Engineer: The target is the molybdopterin synthase catalytic subunit from Alphaproteobacteria: MGVRVQTDPFNAGAELKTFSSVQTNAGAVVTFTGIVRDLPDNPLAFMEIEHYPGMTEKALEKICDTAIERWKLADALVIHRYGKLTAGEDIMMVATASKHRKDAFEAAEFLMDYLKSRAPFWKKEHAKDGADWVAQRSEDEDALNRW

The starting nanobody is: QVQLVESGGGLVQAGGSLRLSCAASGRTLNDYSIGWFRQAQGKEREFVATIWWFVGAAYYTNSVKGRFTISRDDATNTVYLQMNSLKPEDTAIYYCAASRSWARPPSELAKAADYWGQGTQVTVSS

In silico complex, binder last:
Amino acid sequence: MGVRVQTDPFNAGAELKTFSSVQTNAGAVVTFTGIVRDLPDNPLAFMEIEHYPGMTEKALEKICDTAIERWKLADALVIHRYGKLTAGEDIMMVATASKHRKDAFEAAEFLMDYLKSRAPFWKKEHAKDGADWVAQRSEDEDALNRW
Amino acid sequence: QVQLVESGGGLVQAGGSLRLSCAASGRTLNDYSIGWFRQAQGKEREFVATIWWFVGAAYYTNSVKGRFTISRDDATNTVYLQMNSLKPEDTAIYYCAASRSWARPPSELAKAADYWGQGTQVTVSS
């Protein structure tokens, strides 16, 4: 199980290859990568992501442990960046490994829902006409109800 | 509905200690961070410390880090703030608050609070 919260970029393909290569009893690996997108109507100059150091890492470790226990995962990985990111950069990734694909898919979705609703990150989008926080949406809170 | 009741405030000399309590009642606290805010006379309410109930992790504002410790007791649904090495600048009304929102900088956390206690006065004399 790995949890990293970092400013430095990561290589999602290389991380997935490393993660998959160390699995001895997994038959399925699922991954998700979040990317800074560029909007044609209001091009993003950059995104700024902040968090609560110490608390963020512990929260992600707890959520990963919960996913591993609930879906009996062979392994899980969460990498999340903070700081300044530009369009096209990878923000975060998750990877899950399990014997069968259903558990790997469900656990990955659980991790994503919790990251969006409970992880103590916030982001400010900087465009040519100003900057504002991206507000947490009620749909993100509702998604947690299924788990 | 969550009800929060603070206690433990009072008058203390500089360098002394106080322990604040925040007793929570109502629904399960697993999804909440429970924290302390303070408001000095003529100032805006400011974040002091918080603990996320599910995780048990704590976060502190810089001016109290190393002097204050937040903790929880699951059996009594109570959050404690141990305040050591108190300074006159710590004089304020201390409020307990509960929130599920972390998508804000610390200066904005008070706006996200779902529930507030009544406040308890802490006075530190020099």
């Amino acid at each position: 199980m790995g949890v990293r919260v970092q400013t430095d970029p990561f290589n999602a393909g290389a991380e997935l290859k490393t993660f998959s290569s160390v699995q001895t009893n997994a038959g399925a690996v699922v991954t998700f990568t979040g990317i800074v997108r560029d909007l044609p109507d209001n091009p993003l100059a950059f995104m700024e992501i902040e968090h609560y150091p110490g608390m963020t890492e512990k929260a992600l470790e707890k959520i990963c442990d919960t996913a591993i226990e609930r879906w009996k995962l062979a392994d899980a990985l969460v990498i999340h960046r903070y700081g300044k990111l530009t369009a096209g950069e990878d923000i975060m990734m998750v990877a899950t490994a399990s014997k069968h694909r259903k558990d790997a898919f469900e656990a990955a979705e659980f991790l994503m829902d919790y990251l969006k609703s409970r992880a103590p990150f916030w982001k400010k989008e900087h465009a040519k006409d100003g900057a504002d926080w991206v507000a947490q949406r009620s749909e993100d809170e509702d998604a947690l109800n299924r788990w | 509905q969550v009800q929060l009741v603070e206690s433990g405030g009072g008058l203390v000399q500089a360098g002394g200690s106080l322990r604040l309590s925040c007793a929570a009642s109502g629904r399960t606290l697993n999804d909440y961070s429970i924290g302390w805010f303070r408001q000095a006379q003529g100032k805006e309410r400011e974040f002091v410390a918080t603990i996320w109930w599910f995780v048990g992790a704590a976060y502190y504002t810089n001016s109290v880090k190393g002097r204050f410790t937040i903790s929880r007791d699951d059996a009594t649904n109570t959050v404690y703030l141990q305040m050591n090495s108190l300074k006159p600048e710590d004089t304020a009304i201390y409020y307990c608050a509960a929130s599920r929102s972390w998508a804000r900088p610390p200066s904005e956390l008070a706006k996200a609070a779902d529930y507030w206690g009544q406040g308890t006065q802490v006075t530190v004399s020099s």

Analyst: Every structure and binding outcome here is a computed prediction, not a measurement.

Engineer: Numbering each chain sequentially, are binder mutations Trp52→Arg and Arg104→Ile likely to strengthen binding? Trp52 in CDR2 lies against the target's helical Met55 and Ala59, and Arg104 in CDR3 has a backbone hydrogen bond to target Tyr52.

Analyst: No, they probably weaken it greatly, and no reliable binding mode emerges. A charge on that nonpolar patch may be costly, though neither mutation is tested alone.

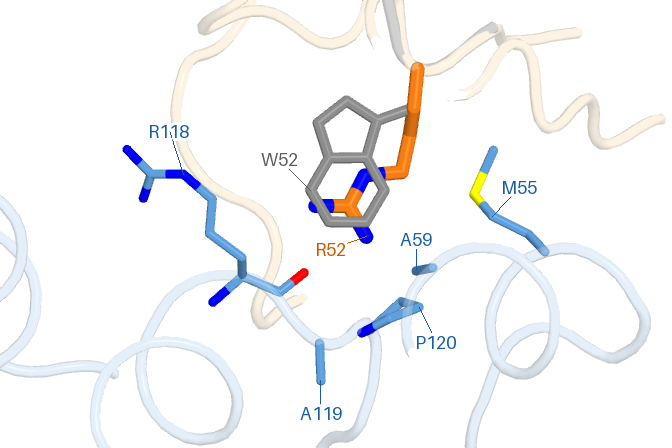
Trp52→Arg near target Met55, Ala59 and Pro120, with the old side chain gray, the new one orange and target residues blue. Each close-up shows one of several predicted models, with close polar atoms joined by dashes; a bond that most other predictions lack is treated as absent in the text.

Engineer: With Ala58→Gly in CDR2 and Leu109→Met in CDR3, is the binder stronger or weaker? The old residues graze target Met55 and Tyr52, respectively.

Analyst: Neither; predicted binding is comparable, so the starting design remains the baseline. Gly58 grazes target Tyr52 and Met55, Met109 has no lasting contact, and binder Pro106 leaves target Tyr52. Both mutated positions seem peripheral here.

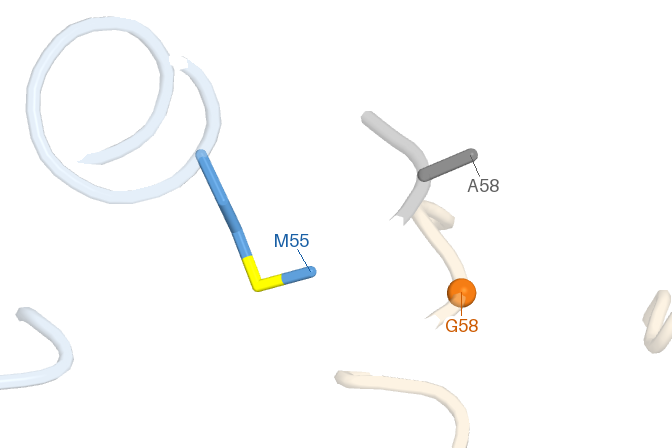
Ala58→Gly beside target Met55.

Engineer: Label Trp52→Met with Ala103→Leu as gain, loss or neutral. Trp52 rests on target Met55 and Ala59, while Ala103 in CDR3 only brushes target Phe121, Trp122 and Gln136.

Analyst: A predicted gain, and the new baseline. Met52 keeps both contacts and adds target Pro120, while Leu103 settles against target Gln136. Flexible, nonpolar methionine may fit better, or leucine's reach may help; their shares can't be separated.

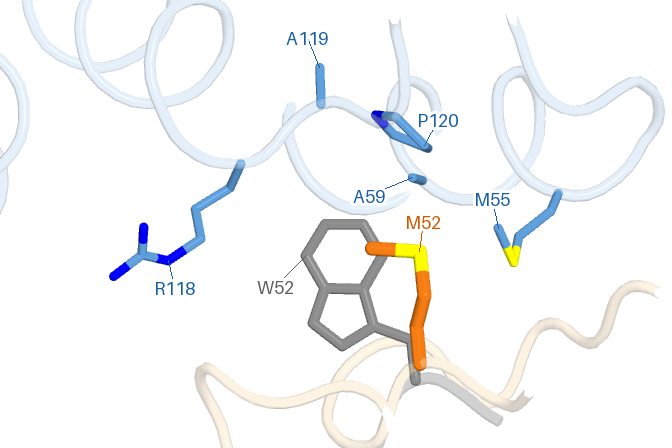
Trp52→Met among target Met55, Ala59 and Pro120.

Engineer: Would Arg100→His, Arg104→Phe and Pro105→Tyr in CDR3 disrupt binding? Arg100 forms a salt bridge with target Glu141, near the target's like-charged Arg118. Arg104 bonds to target Tyr52, and Pro105 sits against target Trp122 and Trp133.

Analyst: Yes, severe disruption is predicted, with no dependable placement of the binder. Losing the salt bridge could contribute, as could replacing a compact proline that shapes the loop.

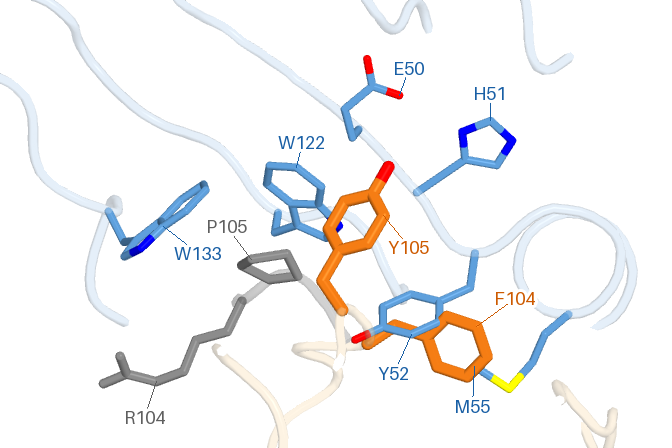
Arg104→Phe and Pro105→Tyr near target Tyr52, Trp122 and Trp133.

Engineer: What consequence do Leu103→Trp, Pro106→Phe and Glu108→Arg have? These CDR3 residues touch the target's Gln136, Tyr52 and, faintly, Trp133, respectively.

Analyst: Modelled binding becomes much weaker, and the complex is too uncertain to read contacts from. Two bulky rings and a charge reversal may be more than the loop accommodates.

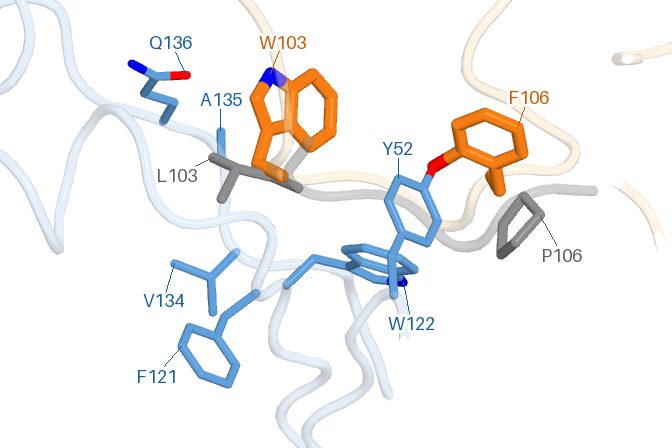
Leu103→Trp and Pro106→Phe near target Tyr52, Trp122 and Gln136.

Engineer: Choose beneficial, detrimental or neutral for Val55→Lys with Trp102→Phe. Val55 in CDR2 contacts target Lys58, Ala59 and Lys62; Trp102 in CDR3 contacts target Tyr52, Met55 and Pro120.

Analyst: Strongly detrimental in the prediction, with no settled arrangement. The new lysine plausibly repels the two target lysines, although the smaller ring at 102 could also matter.

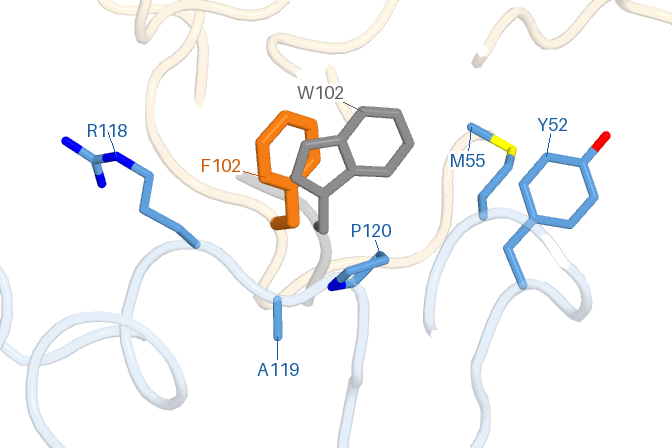
Trp102→Phe among target Tyr52, Met55 and Pro120.

Engineer: Are Phe54→Ile, Leu103→Tyr and Pro106→Ile likely to strengthen binding? Phe54 in CDR2 leans on target Lys62, Leu103 on target Gln136, and Pro106 on target Tyr52.

Analyst: No, they probably weaken it sharply, leaving no trustworthy interface. This is another poor variant lacking Pro106, which suggests its rigid ring matters without isolating it.

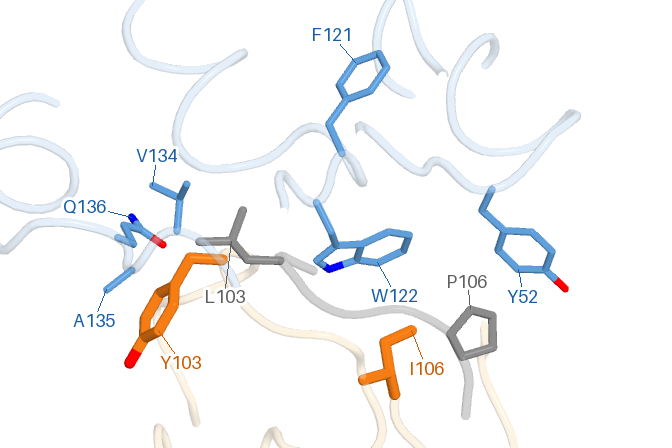
Leu103→Tyr and Pro106→Ile near target Tyr52, Trp122 and Gln136.

Engineer: With Trp102→Met alone, would you call the binder stronger or weaker? The tryptophan sits among target Tyr52, Met55 and Pro120.

Analyst: Stronger, as computed, and it becomes the baseline. Met102 keeps those partners, while binder Thr50 and Tyr59 lose contact with target Met55 and Pro53, respectively. The contacts don't explain the gain; perhaps a flexible chain fits this nonpolar patch with less strain.

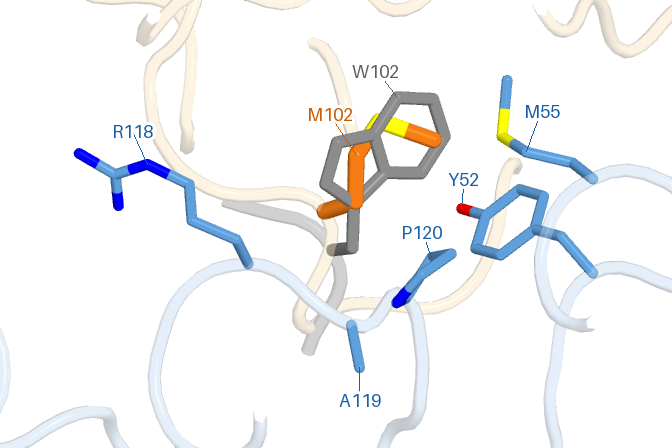
Trp102→Met among target Tyr52, Met55 and Pro120.

Engineer: Is Phe54→Tyr with Ala57→Ile a gain, a loss or neutral? In CDR2, Phe54 now touches target Lys62 and Thr66, and Ala57 touches target Met55 and Lys58.

Analyst: A large predicted loss, and the binder finds no convincing position. The added hydroxyl or the branched isoleucine may fit poorly against the target helix.

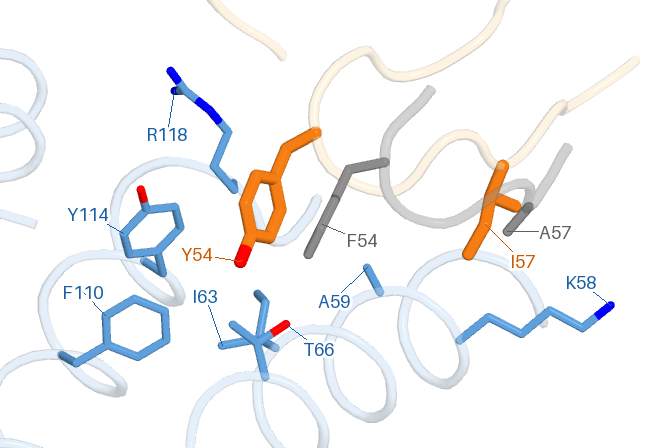
Phe54→Tyr and Ala57→Ile near target Lys58, Ile63 and Thr66.

Engineer: Would Met102→Trp with Pro106→Leu disrupt binding? Met102 contacts target Tyr52, Met55 and Pro120, and Pro106 contacts target Tyr52 and Trp122.

Analyst: Yes, predicted binding falls steeply. Both new residues rest only on target Tyr52, with Leu106 adding a backbone hydrogen bond to it. Binder Arg100 loses its salt bridge, and binder Val55 and Leu109 leave target Lys58 and Tyr52, respectively. Undoing the helpful methionine likely costs something, and losing proline may also shift the loop.

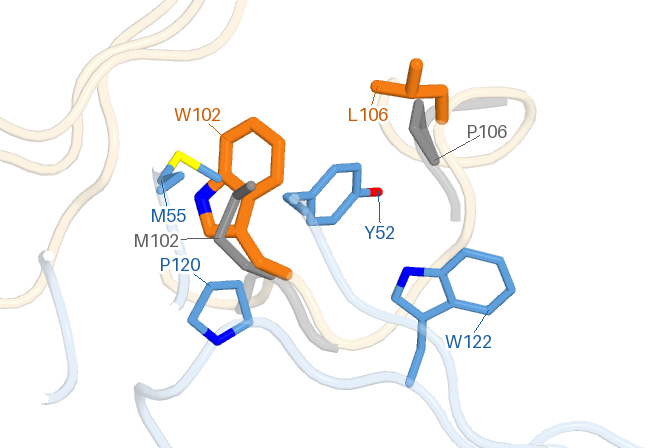
Met102→Trp and Pro106→Leu near target Tyr52, Met55, Pro120 and Trp122.

Engineer: What does Ala57→Phe alone do to binding? The alanine lies against target Met55 and Lys58.

Analyst: Binding is expected to become far weaker. Phe57 meets target Tyr52 and Met55, while binder Phe54 gains target Ala59, Ile63 and a backbone hydrogen bond to target Lys62. But binder Met52 loses target Ala59 and Pro120, and binder Val55 loses target Lys58. The ring seems to push CDR2 out of its seat.

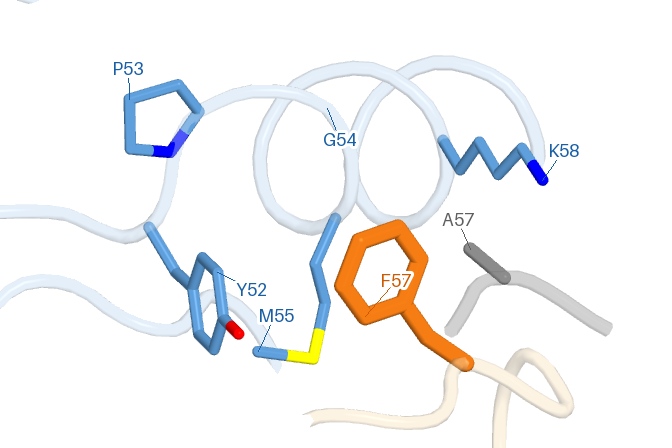
Ala57→Phe near target Tyr52, Met55 and Lys58.

Engineer: Are Ala57→Gly, Ala58→Gln and Leu109→Asp together beneficial, detrimental or neutral? Ala57 touches target Met55 and Lys58, Ala58 skims target Met55, and Leu109 now rests on target Tyr52.

Analyst: Heavily detrimental, by prediction, with no well-defined complex. Glycine may loosen CDR2, and charged aspartate is probably a poor substitute for leucine against an aromatic ring.

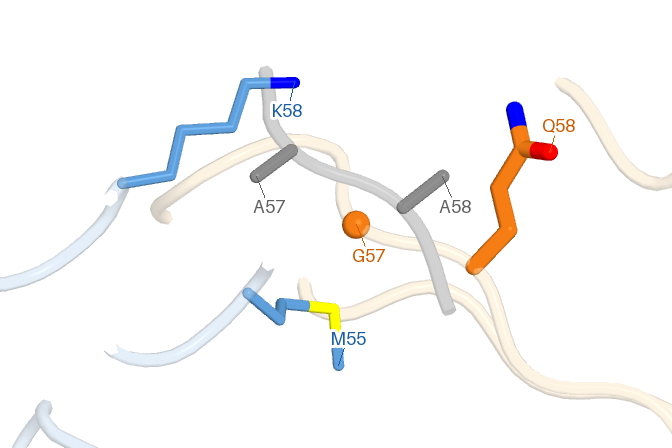
Ala57→Gly and Ala58→Gln beside target Met55 and Lys58.

Engineer: Are Ala57→Phe, Ala58→Pro and Ser99→Ile likely to strengthen binding? The alanines have those same contacts, and Ser99 in CDR3 has no regular target partner.

Analyst: Yes, likely, and this becomes the baseline. Phe57 covers target Gly54, Met55 and Lys58, Pro58 skims target Met55, and Ile99 still lacks a partner. Binder Ser101 gains a hydrogen bond to target Gln136 and binder Leu103 reaches target Ser117, though binder Val55 loses target Lys62. Since Phe57 alone fares badly, Pro58, Ile99 or both presumably shape the loops to accommodate it.

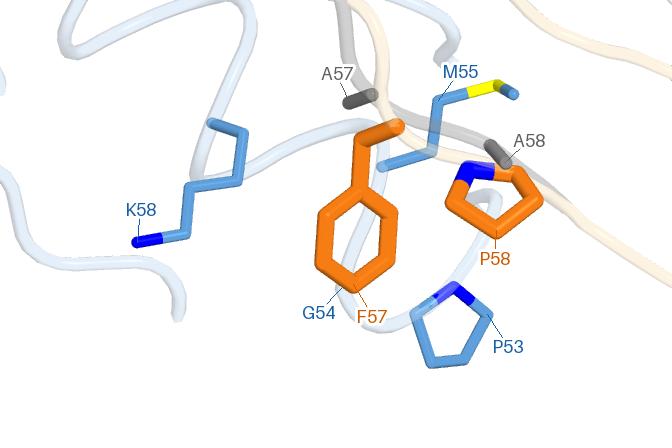
Ala57→Phe and Ala58→Pro near target Gly54, Met55 and Lys58.

Engineer: Does Arg104→Leu give a stronger or weaker binder? Arg104 has that backbone hydrogen bond to target Tyr52.

Analyst: Neither; modelled binding is comparable, and the baseline stays. Leu104 keeps the bond and adds target Trp133, while binder Leu103 loses target Ser117. A backbone bond needn't depend on the side chain, which may explain the tolerance.

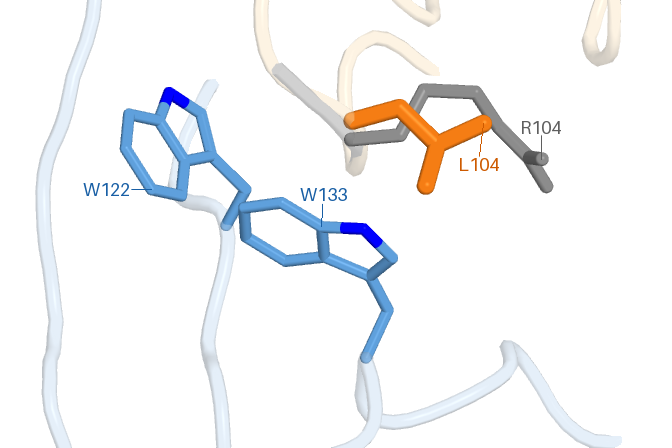
Arg104→Leu beside target Trp122 and Trp133.

Engineer: Label Thr28→Asn as gain, loss or neutral. This CDR1 threonine makes no persistent contact with the target.

Analyst: Neutral in the prediction, so it isn't kept. Asn28 makes none either, and a polar swap outside the interface probably changes little.

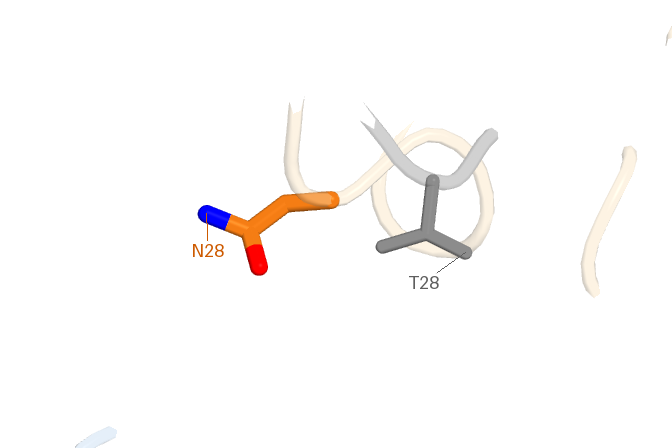
Thr28→Asn, with no target residue close enough to show.

Engineer: Which design is best overall?

Analyst: The one carrying Trp52→Met, Ala57→Phe, Ala58→Pro, Ser99→Ile, Trp102→Met and Ala103→Leu. Its interface is confidently modelled, and it is predicted to bind far better than the start: QVQLVESGGGLVQAGGSLRLSCAASGRTLNDYSIGWFRQAQGKEREFVATIMWFVGFPYYTNSVKGRFTISRDDATNTVYLQMNSLKPEDTAIYYCAAIRSMLRPPSELAKAADYWGQGTQVTVSS

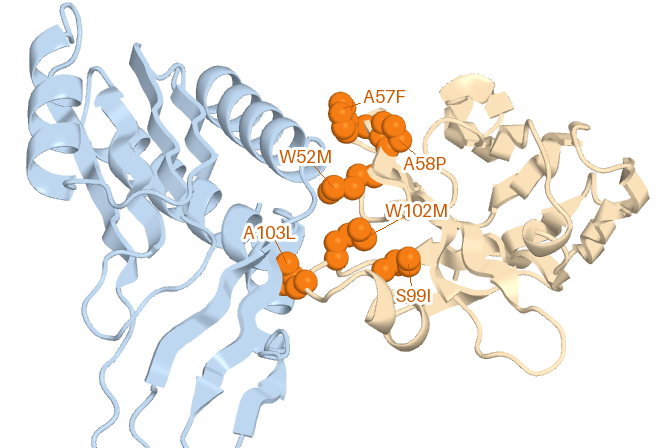
The final complex, with the target pale blue, the binder pale orange and side chains that differ from the start as orange spheres.

Engineer: What does this target want from a binder?

Analyst: The predictions favor flexible, nonpolar side chains around target Met55 and Pro120. Methionine beats tryptophan at binder position 102, and Met52 helps when paired with Leu103. Along the target helix, they favor binder Phe54 and Val55, with Phe57 helping only in the company of Pro58 and Ile99.

They also favor keeping the compact binder Pro105 and Pro106 against target Tyr52, Trp122 and Trp133, with binder Tyr59 and Leu109 also on target Tyr52. The best model has salt bridges from binder Asp31 to target Arg118 and from binder Arg100 to target Glu141. Binder position 104 keeps its backbone bond with either arginine or leucine.

They disfavor enlarging binder position 57 to phenylalanine on its own. New charges at binder positions 52, 55 or 109 and replacement of Pro105 or Pro106 also look best avoided, though that evidence comes only from combined mutations.